Mutating a nanobody against an HNH nuclease domain-containing protein

The target was an HNH nuclease domain-containing protein, and the binder was a nanobody.

Target sequence: MEIWRVVTSNNNYLVSNLGKIRHKKKKKALVPVYDKDGYQTVKLYRNGKYKTVKVHRIVAFEFCKGYDETKEVDHINRIRNDNRAVNLQWLTHAQNNARKAEHGK

Starting nanobody: QVQLQESGGGLVQAGGSLRLSCKASGITFSTYRMTWYRQAPGKERELVALINDFGDTRTVDSVKGRFTISRDNVQNTVYLEMNNLKPEDTAVYYCNARDPVRGLNYWGQGTQVTVSS

This is the structural model for those sequences.
């Protein structure tokens, strides 16, 4: 079931547990742009400026327990554009490195 | 009817400690994000610390290591433990409850914290 929450860092936007982001006054979700590493990004407007943000970080902050400012967001199935909340987790740098070592084997 | 009531403010010497409480009624407290803000005279209200509905916390750099936010979902209360207080921490401290789904915000009336040097 799709659930929407207000983006904590920008009250004009909503984010869903399925990885969609939209302006609260608009019905259509933003169309994300991929960065060179395959991560989805969007531009959010606040205080007269647009800021590019990573979709997976916004989804994880709003829907995934374990946030800490030093942690990274990991895609559990290793598919970087699969930003459903159930596929995201907060990892320390060390935990992320351990996952990379497992995959490389 | 939503009510947020702050308490625990007062006058304290620099280096001292205070514990602020904010008791909520009229909401499903466990689903709300709770935030402490402060406002010094002549300045804009600024965020101090946040605790989300998962219990994860964020504090601003100026108070990191000195202030700790926590919540008790049984007593519908959010706390701000303030240690090693400095004169620049002097402000009215406000409790804010935000519904992450609807985006509705509720504010308490504030509690004064005064830190003397």
């Amino acid at each position: 079931m799709e659930i929407w929450r207000v983006v904590t860092s920008n009250n004009n936007y909503l984010v869903s547990n399925l990885g969609k982001i939209r302006h609260k006054k608009k019905k259509k979700a933003l169309v994300p742009v991929y960065d060179k590493d395959g991560y989805q990004t969007v531009k959010l407007y606040r205080n007269g400026k647009y800021k590019t943000v990573k979709v997976h970080r916004i989804v994880a902050f709003e829907f995934c327990k374990g946030y800490d400012e030093t942690k990274e967001v990991d895609h559990i199935n290793r598919i970087r554009n699969d930003n459903r909340a159930v596929n995201l987790q907060w990892l320390t740098h060390a935990q992320n490195n351990a996952r990379k070592a497992e995959h490389g084997k | 009817q939503v009510q947020l009531q702050e308490s625990g403010g007062g006058l304290v010497q620099a280096g001292g400690s205070l514990r602020l409480s904010c008791k909520a009624s009229g909401i499903t407290f466990s689903t709300y994000r709770m935030t402490w803000y402060r406002q010094a005279p002549g300045k804009e209200r600024e965020l101090v610390a946040l605790i989300n509905d998962f219990g994860d916390t964020r504090t601003v750099d100026s108070v990191k290591g000195r202030f700790t936010i926590s919540r008790d979902n049984v007593q519908n209360t959010v706390y701000l433990e303030m240690n090693n207080l400095k004169p620049e921490d002097t402000a009215v401290y406000y409790c804010n409850a935000r519904d992450p789904v609807r985006g509705l915000n509720y504010w308490g009336q504030g509690t004064q914290v005064t830190v003397s040097s």

The site on the target joined a strand and loop around Arg5, Val6 and Thr8 to a helical stretch from Ala60 to Phe63 and the following loop, which reached Glu69. The nanobody met it with all three complementarity-determining regions (CDRs) and some framework. Numbering is sequential along each chain and follows no antibody scheme.

Every structure and every effect on binding described here was computed, and none was measured. Each round mutated the best design so far, the incumbent, and was compared with it.

Round 1. The nanobody received glutamine in place of Asp56 in CDR2 and leucine in place of Pro100 in CDR3. Asp56 had rested on the target's Lys65, Gly66 and Tyr67, hydrogen bonding to the backbone of the last two. Pro100 had lain against the target's Arg5 and shared a backbone hydrogen bond with Val6. Predicted affinity was far lower, and no reliable pose emerged. Both backbone-binding positions changed together, so neither could be blamed alone.

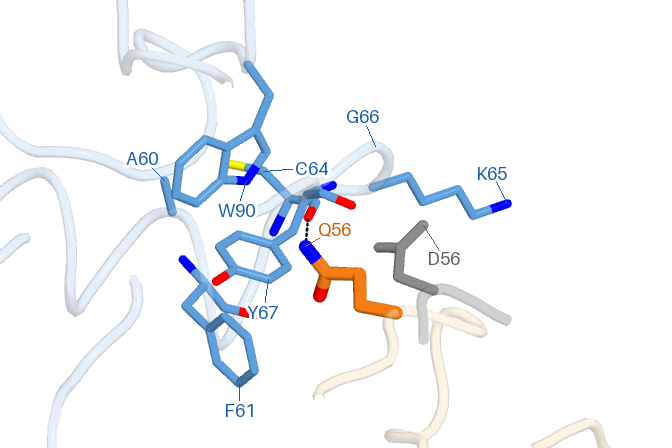
Glutamine in place of Asp56 near the target's Lys65, Gly66 and Tyr67, with the old side chain gray, the new one orange and target residues blue. In every panel, a dashed line is a polar contact in that particular model; the text goes by what most predictions agree on, which may be fewer bonds.

Round 2. Glutamate was tried in place of Asp56, the residue against the target's Lys65 to Tyr67. The variant was predicted to bind much more weakly and could not be placed with confidence. Since the charge was unchanged, the extra carbon probably pushed the carboxylate out of register with the target's backbone.

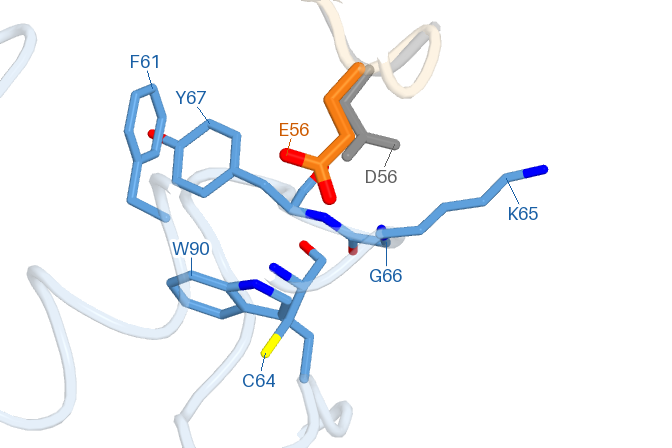
Glutamate in place of Asp56, laid onto the earlier pose beside the target's Lys65, Gly66 and Tyr67.

Round 3. CDR2 took tyrosine in place of Asp53, which had formed a salt bridge with the target's Arg5. This was predicted to be very harmful, leaving the binding mode uncertain. A bulky, neutral ring was presumably a poor substitute for a small acid facing arginine.

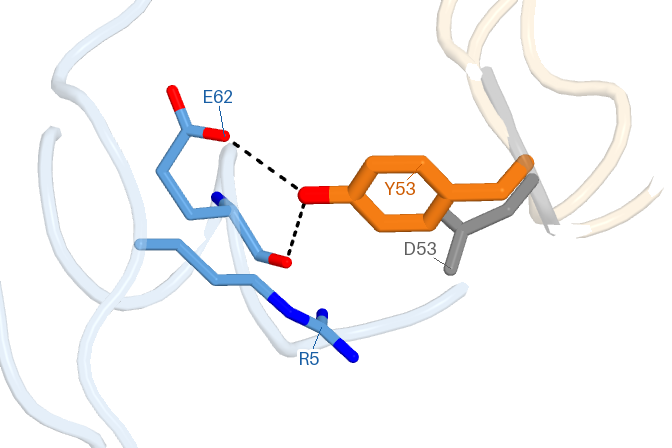
Tyrosine in place of Asp53, with the target's Arg5 and Glu62.

Round 4. CDR3 received tyrosine in place of Arg98, which had hydrogen bonded to the target's Asn11, and leucine in place of Arg102, which had no lasting contact. The pair was predicted to bind more tightly and became the incumbent. Tyr98 grazed the target's Val6 and Thr8, and Leu102 grazed Val6. Elsewhere, the nanobody's Phe54 gained contact with Glu62, its Asp56 stopped packing on Tyr67, and its Asp61 no longer sat near the like-charged Glu69. Less charged, more hydrophobic surroundings may have suited Val6, though the mutations' shares could not be separated.

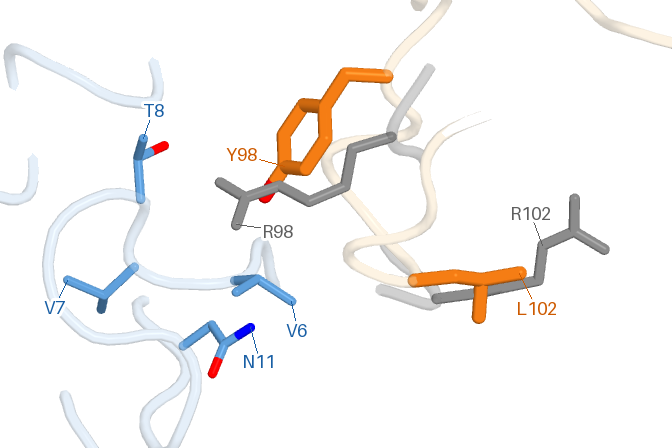
Tyrosine in place of Arg98 and leucine in place of Arg102, near the target's Val6, Thr8 and Asn11.

Round 5. Aspartate went in place of Tyr98 and glutamate in place of Gly103, both CDR3 residues that had brushed the target's Val6, with Tyr98 also near Thr8. Predicted affinity was lower. The pose shifted, Glu103 packed on Val6, and Asp98 found no steady partner. New contacts from the nanobody's Arg33 to Val6 and Thr8, and from Asp56 to Tyr67, did not compensate, perhaps because acids were poor company for a valine.

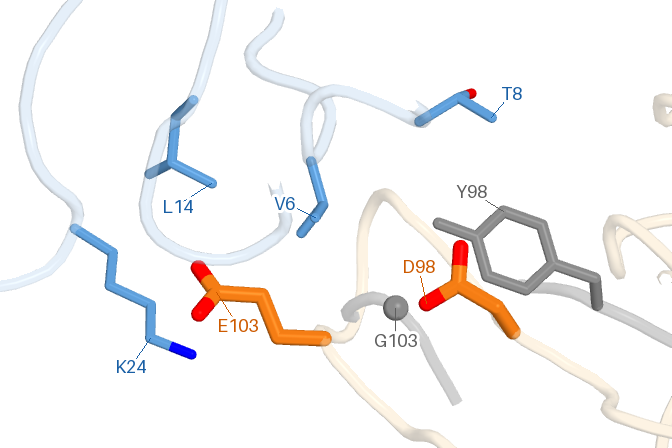
Aspartate in place of Tyr98 and glutamate in place of Gly103, with the target's Val6, Thr8, Leu14 and Lys24.

Round 6. CDR1 carried asparagine in place of Arg33, which had hydrogen bonded to the target's Thr8 and formed a salt bridge with Glu62, despite lying near the positive Arg5. Binding was predicted to be far weaker, with no dependable pose. Asparagine lacked the charge, and probably the reach, to serve both parts of the site.

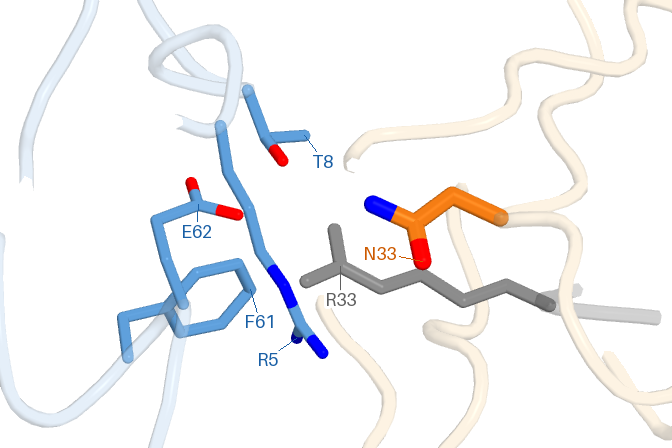
Asparagine in place of Arg33, with the target's Arg5, Thr8, Phe61 and Glu62.

Round 7. The mutations were arginine in place of Phe54, which had packed along the target's Glu62 to Lys65, and phenylalanine in place of Tyr98, which had skimmed Val6 and Thr8. Predicted affinity fell sharply, and the complex was left unresolved. A positive charge on a hydrophobic contact beside Lys65 was the likelier culprit, although it was not tested alone.

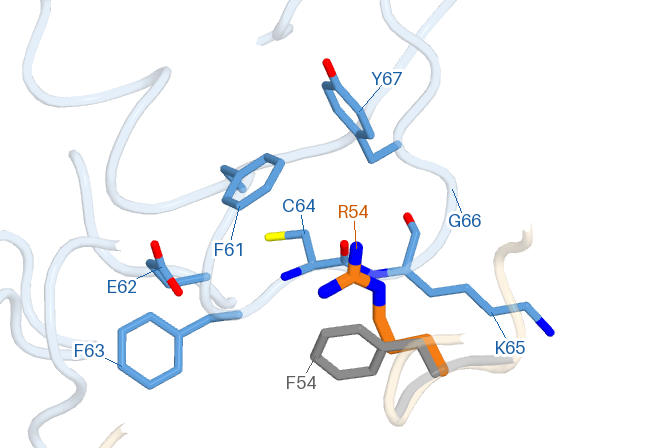
Arginine in place of Phe54, laid onto the earlier pose along the target's Glu62 to Lys65.

Round 8. CDR2 received leucine in place of Phe54, on the target's Glu62 to Lys65, and glycine in place of Arg58, which had only just reached Glu69. Together they were predicted to be very harmful, and no trustworthy pose remained. So faint an Arg58 contact did little to explain this, though glycine may have loosened the nanobody's backbone.

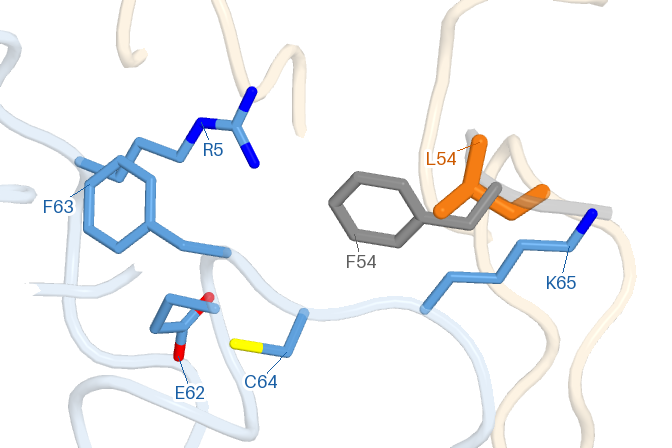
Leucine in place of Phe54, with the target's Arg5 and Glu62 to Lys65.

Round 9. Leucine in place of Phe54, still against the target's Glu62 to Lys65, was paired with asparagine in place of Asp56, which had packed on Lys65 and Gly66 and bonded to the Gly66 and Tyr67 backbone. This was predicted to be helpful, and the variant took over as incumbent. In a shifted pose, Leu54 packed on Phe63, Cys64 and Lys65. Asn56 hydrogen bonded to the backbone of Phe61, Cys64, Gly66 and Tyr67 and lay against both aromatic residues. The nanobody's Arg33 and Leu50 now packed on Thr8, its Asn52 bonded to the Phe61 backbone, and Arg33 escaped the like charge of Arg5.

Asparagine matches aspartate in length but can donate hydrogen bonds as well as accept them, which plausibly suited this exposed backbone. Neither mutation was isolated, but leucine's presence here pointed toward Gly58 as the trouble in round 8.

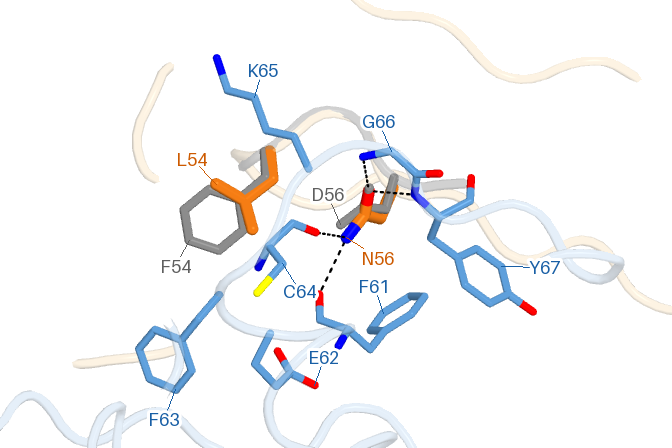
Leucine in place of Phe54 and asparagine in place of Asp56, with the old binder laid onto the new pose beside the target's Phe61 to Tyr67.

Round 10. Serine was put in place of Asp53, the salt-bridge partner of the target's Arg5, and lysine in place of Tyr98, which by now packed on Val6. The design was predicted to bind far more weakly. Ser53 hardly reached Arg5, while Lys98 turned to Asn11, which also gained a hydrogen bond from the nanobody's Arg33. These contacts apparently could not replace the lost ion pair and Val6 packing.

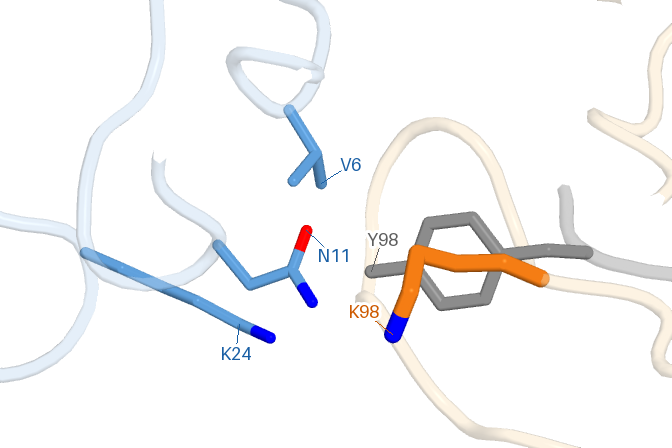
Lysine in place of Tyr98, with the target's Val6, Asn11 and Lys24.

Round 11. The sole mutation was phenylalanine in place of Tyr98, whose side chain lay on the target's Val6. Predicted affinity was higher, making this the incumbent. Phe98 kept the same packing, so the contacts did not explain the gain. The hydroxyl may have been costly to shield from water without a partner. The result also strengthened the suspicion of Arg54 in round 7.

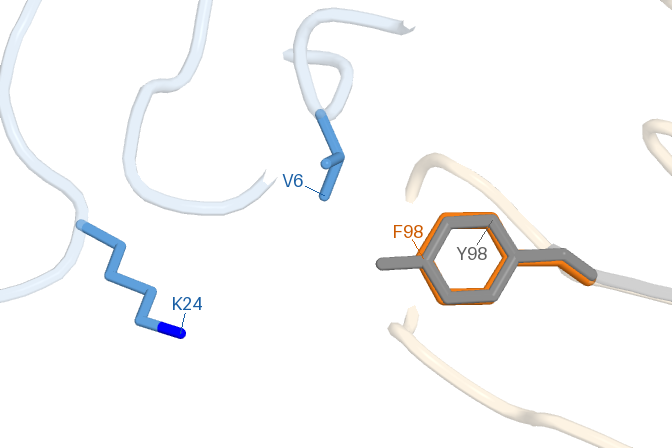
Phenylalanine in place of Tyr98, with the target's Val6 and Lys24.

Round 12. The nanobody took lysine in place of Arg33 and asparagine in place of Asp53. Arg33 had engaged the target's Val6 backbone, Thr8 and Glu62, while Asp53 had paired with Arg5. The combination was predicted to be severely harmful. Lys33 only brushed Thr8 and Asn11, and Asn53 only brushed Arg5, so both salt bridges vanished. Lysine kept the charge but probably could not mimic arginine's broad hydrogen-bonding head.

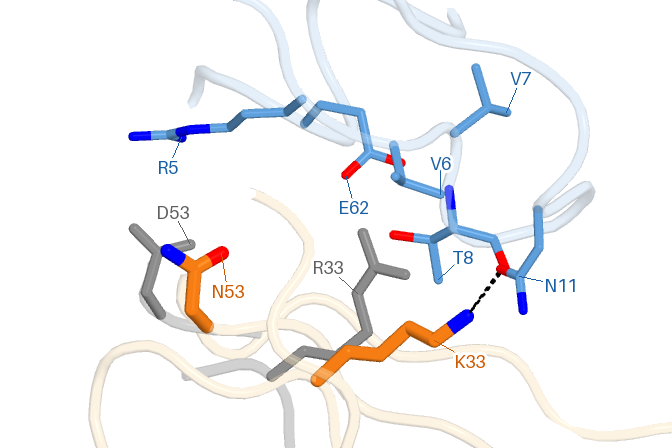
Lysine in place of Arg33 and asparagine in place of Asp53, with the target's Arg5 to Thr8, Asn11 and Glu62.

Round 13. Phenylalanine went in place of Asn56, which had bonded to the target's backbone between Phe61 and Tyr67, and leucine in place of Pro100, which had held Arg5 and Val6. Much weaker binding was predicted, without a convincing pose. A phenyl ring could not supply those hydrogen bonds, and losing proline may have relaxed CDR3.

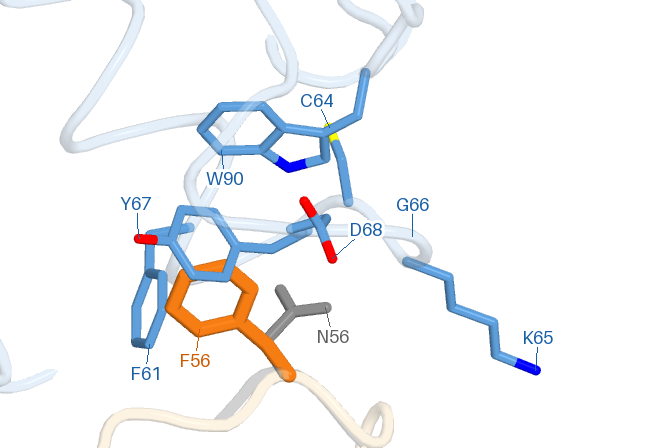
Phenylalanine in place of Asn56, laid onto the earlier pose near the target's Phe61 and Cys64 to Asp68.

Round 14. Phenylalanine in place of the backbone-binding Asn56 was combined with leucine in place of Arg58, which now packed on the target's Phe61. Predicted affinity was far lower. The pose moved, putting Phe56 on Thr8, Phe61 and Tyr67 and Leu58 on Ser9, while the nanobody's framework Lys64 lost its salt bridge with Glu69. Hydrophobic packing seemed a poor exchange for these polar interactions.

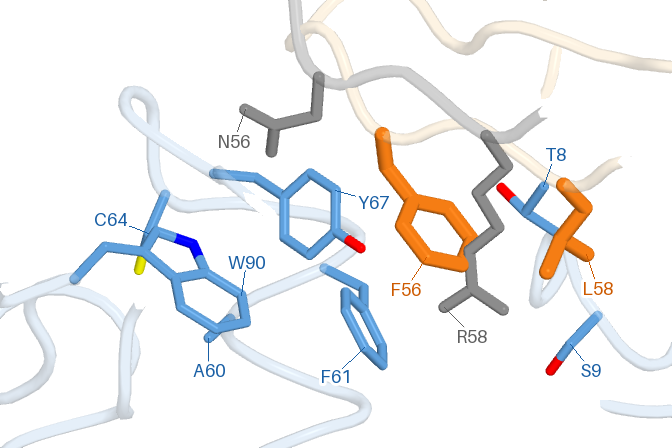
Phenylalanine in place of Asn56 and leucine in place of Arg58, with the target's Thr8, Ser9, Phe61 and Tyr67.

Round 15. CDR3 received asparagine in place of Phe98, which had covered the target's Val6. The nanobody was predicted to bind much more weakly. Asn98 made no persistent contact, and the framework's Lys64 stopped packing on the target's Glu69. A small polar side chain probably left the valine uncovered.

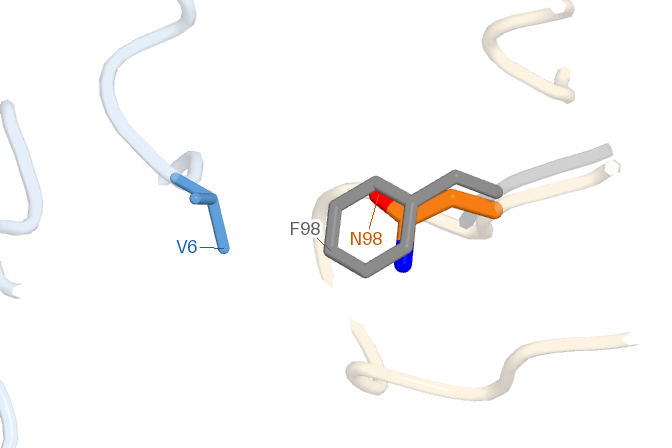
Asparagine in place of Phe98, beside the target's Val6.

Round 16. Asparagine alone was tried in place of Asp53, the partner of the target's Arg5. It was predicted to be harmful. Asn53 scarcely touched Arg5 despite its similar shape, suggesting that the charge mattered. The larger loss in round 12 implied that Lys33 had added damage of its own.

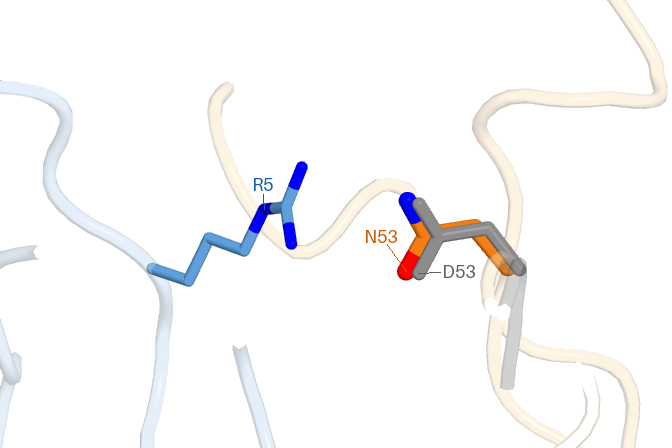
Asparagine in place of Asp53, beside the target's Arg5.

The best design was the round 11 incumbent, carrying Leu54, Asn56, Phe98 and Leu102. It was predicted to bind far more tightly than the starting nanobody, with a confidently modelled interface.

Final nanobody: QVQLQESGGGLVQAGGSLRLSCKASGITFSTYRMTWYRQAPGKERELVALINDLGNTRTVDSVKGRFTISRDNVQNTVYLEMNNLKPEDTAVYYCNAFDPVLGLNYWGQGTQVTVSS

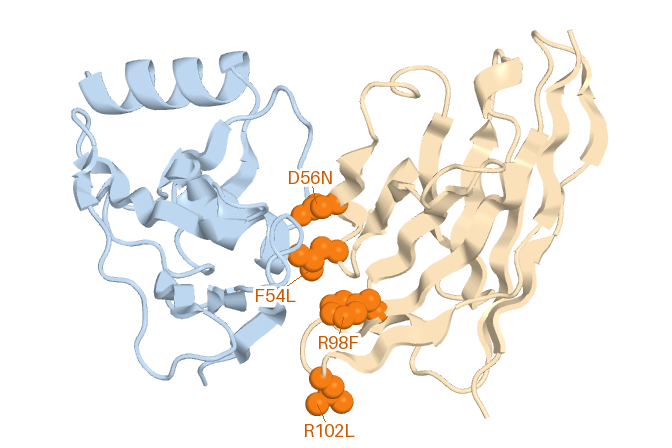
The final complex, with the target pale blue, the nanobody pale orange and side chains that differ from the start as orange spheres.

For this target, the predictions favored arginine at nanobody position 33, linking the target's Val6 and Thr8 to Glu62, and aspartate at 53, facing Arg5. They favored a short polar side chain at 56, best asparagine, for the backbone between Phe61 and Tyr67, alongside a hydrophobic residue at 54 on Phe63 to Lys65. Over Val6, they preferred an aromatic ring at 98, phenylalanine above tyrosine. The nanobody's Leu50, Asn52, Arg58, Lys64 and Pro100 completed the modelled interface, though none was tested alone. The predictions argued against breaking the salt bridges at 33 and 53, lengthening or enlarging residue 56, and putting charged or small polar groups at 98 and, less certainly, a positive charge at 54.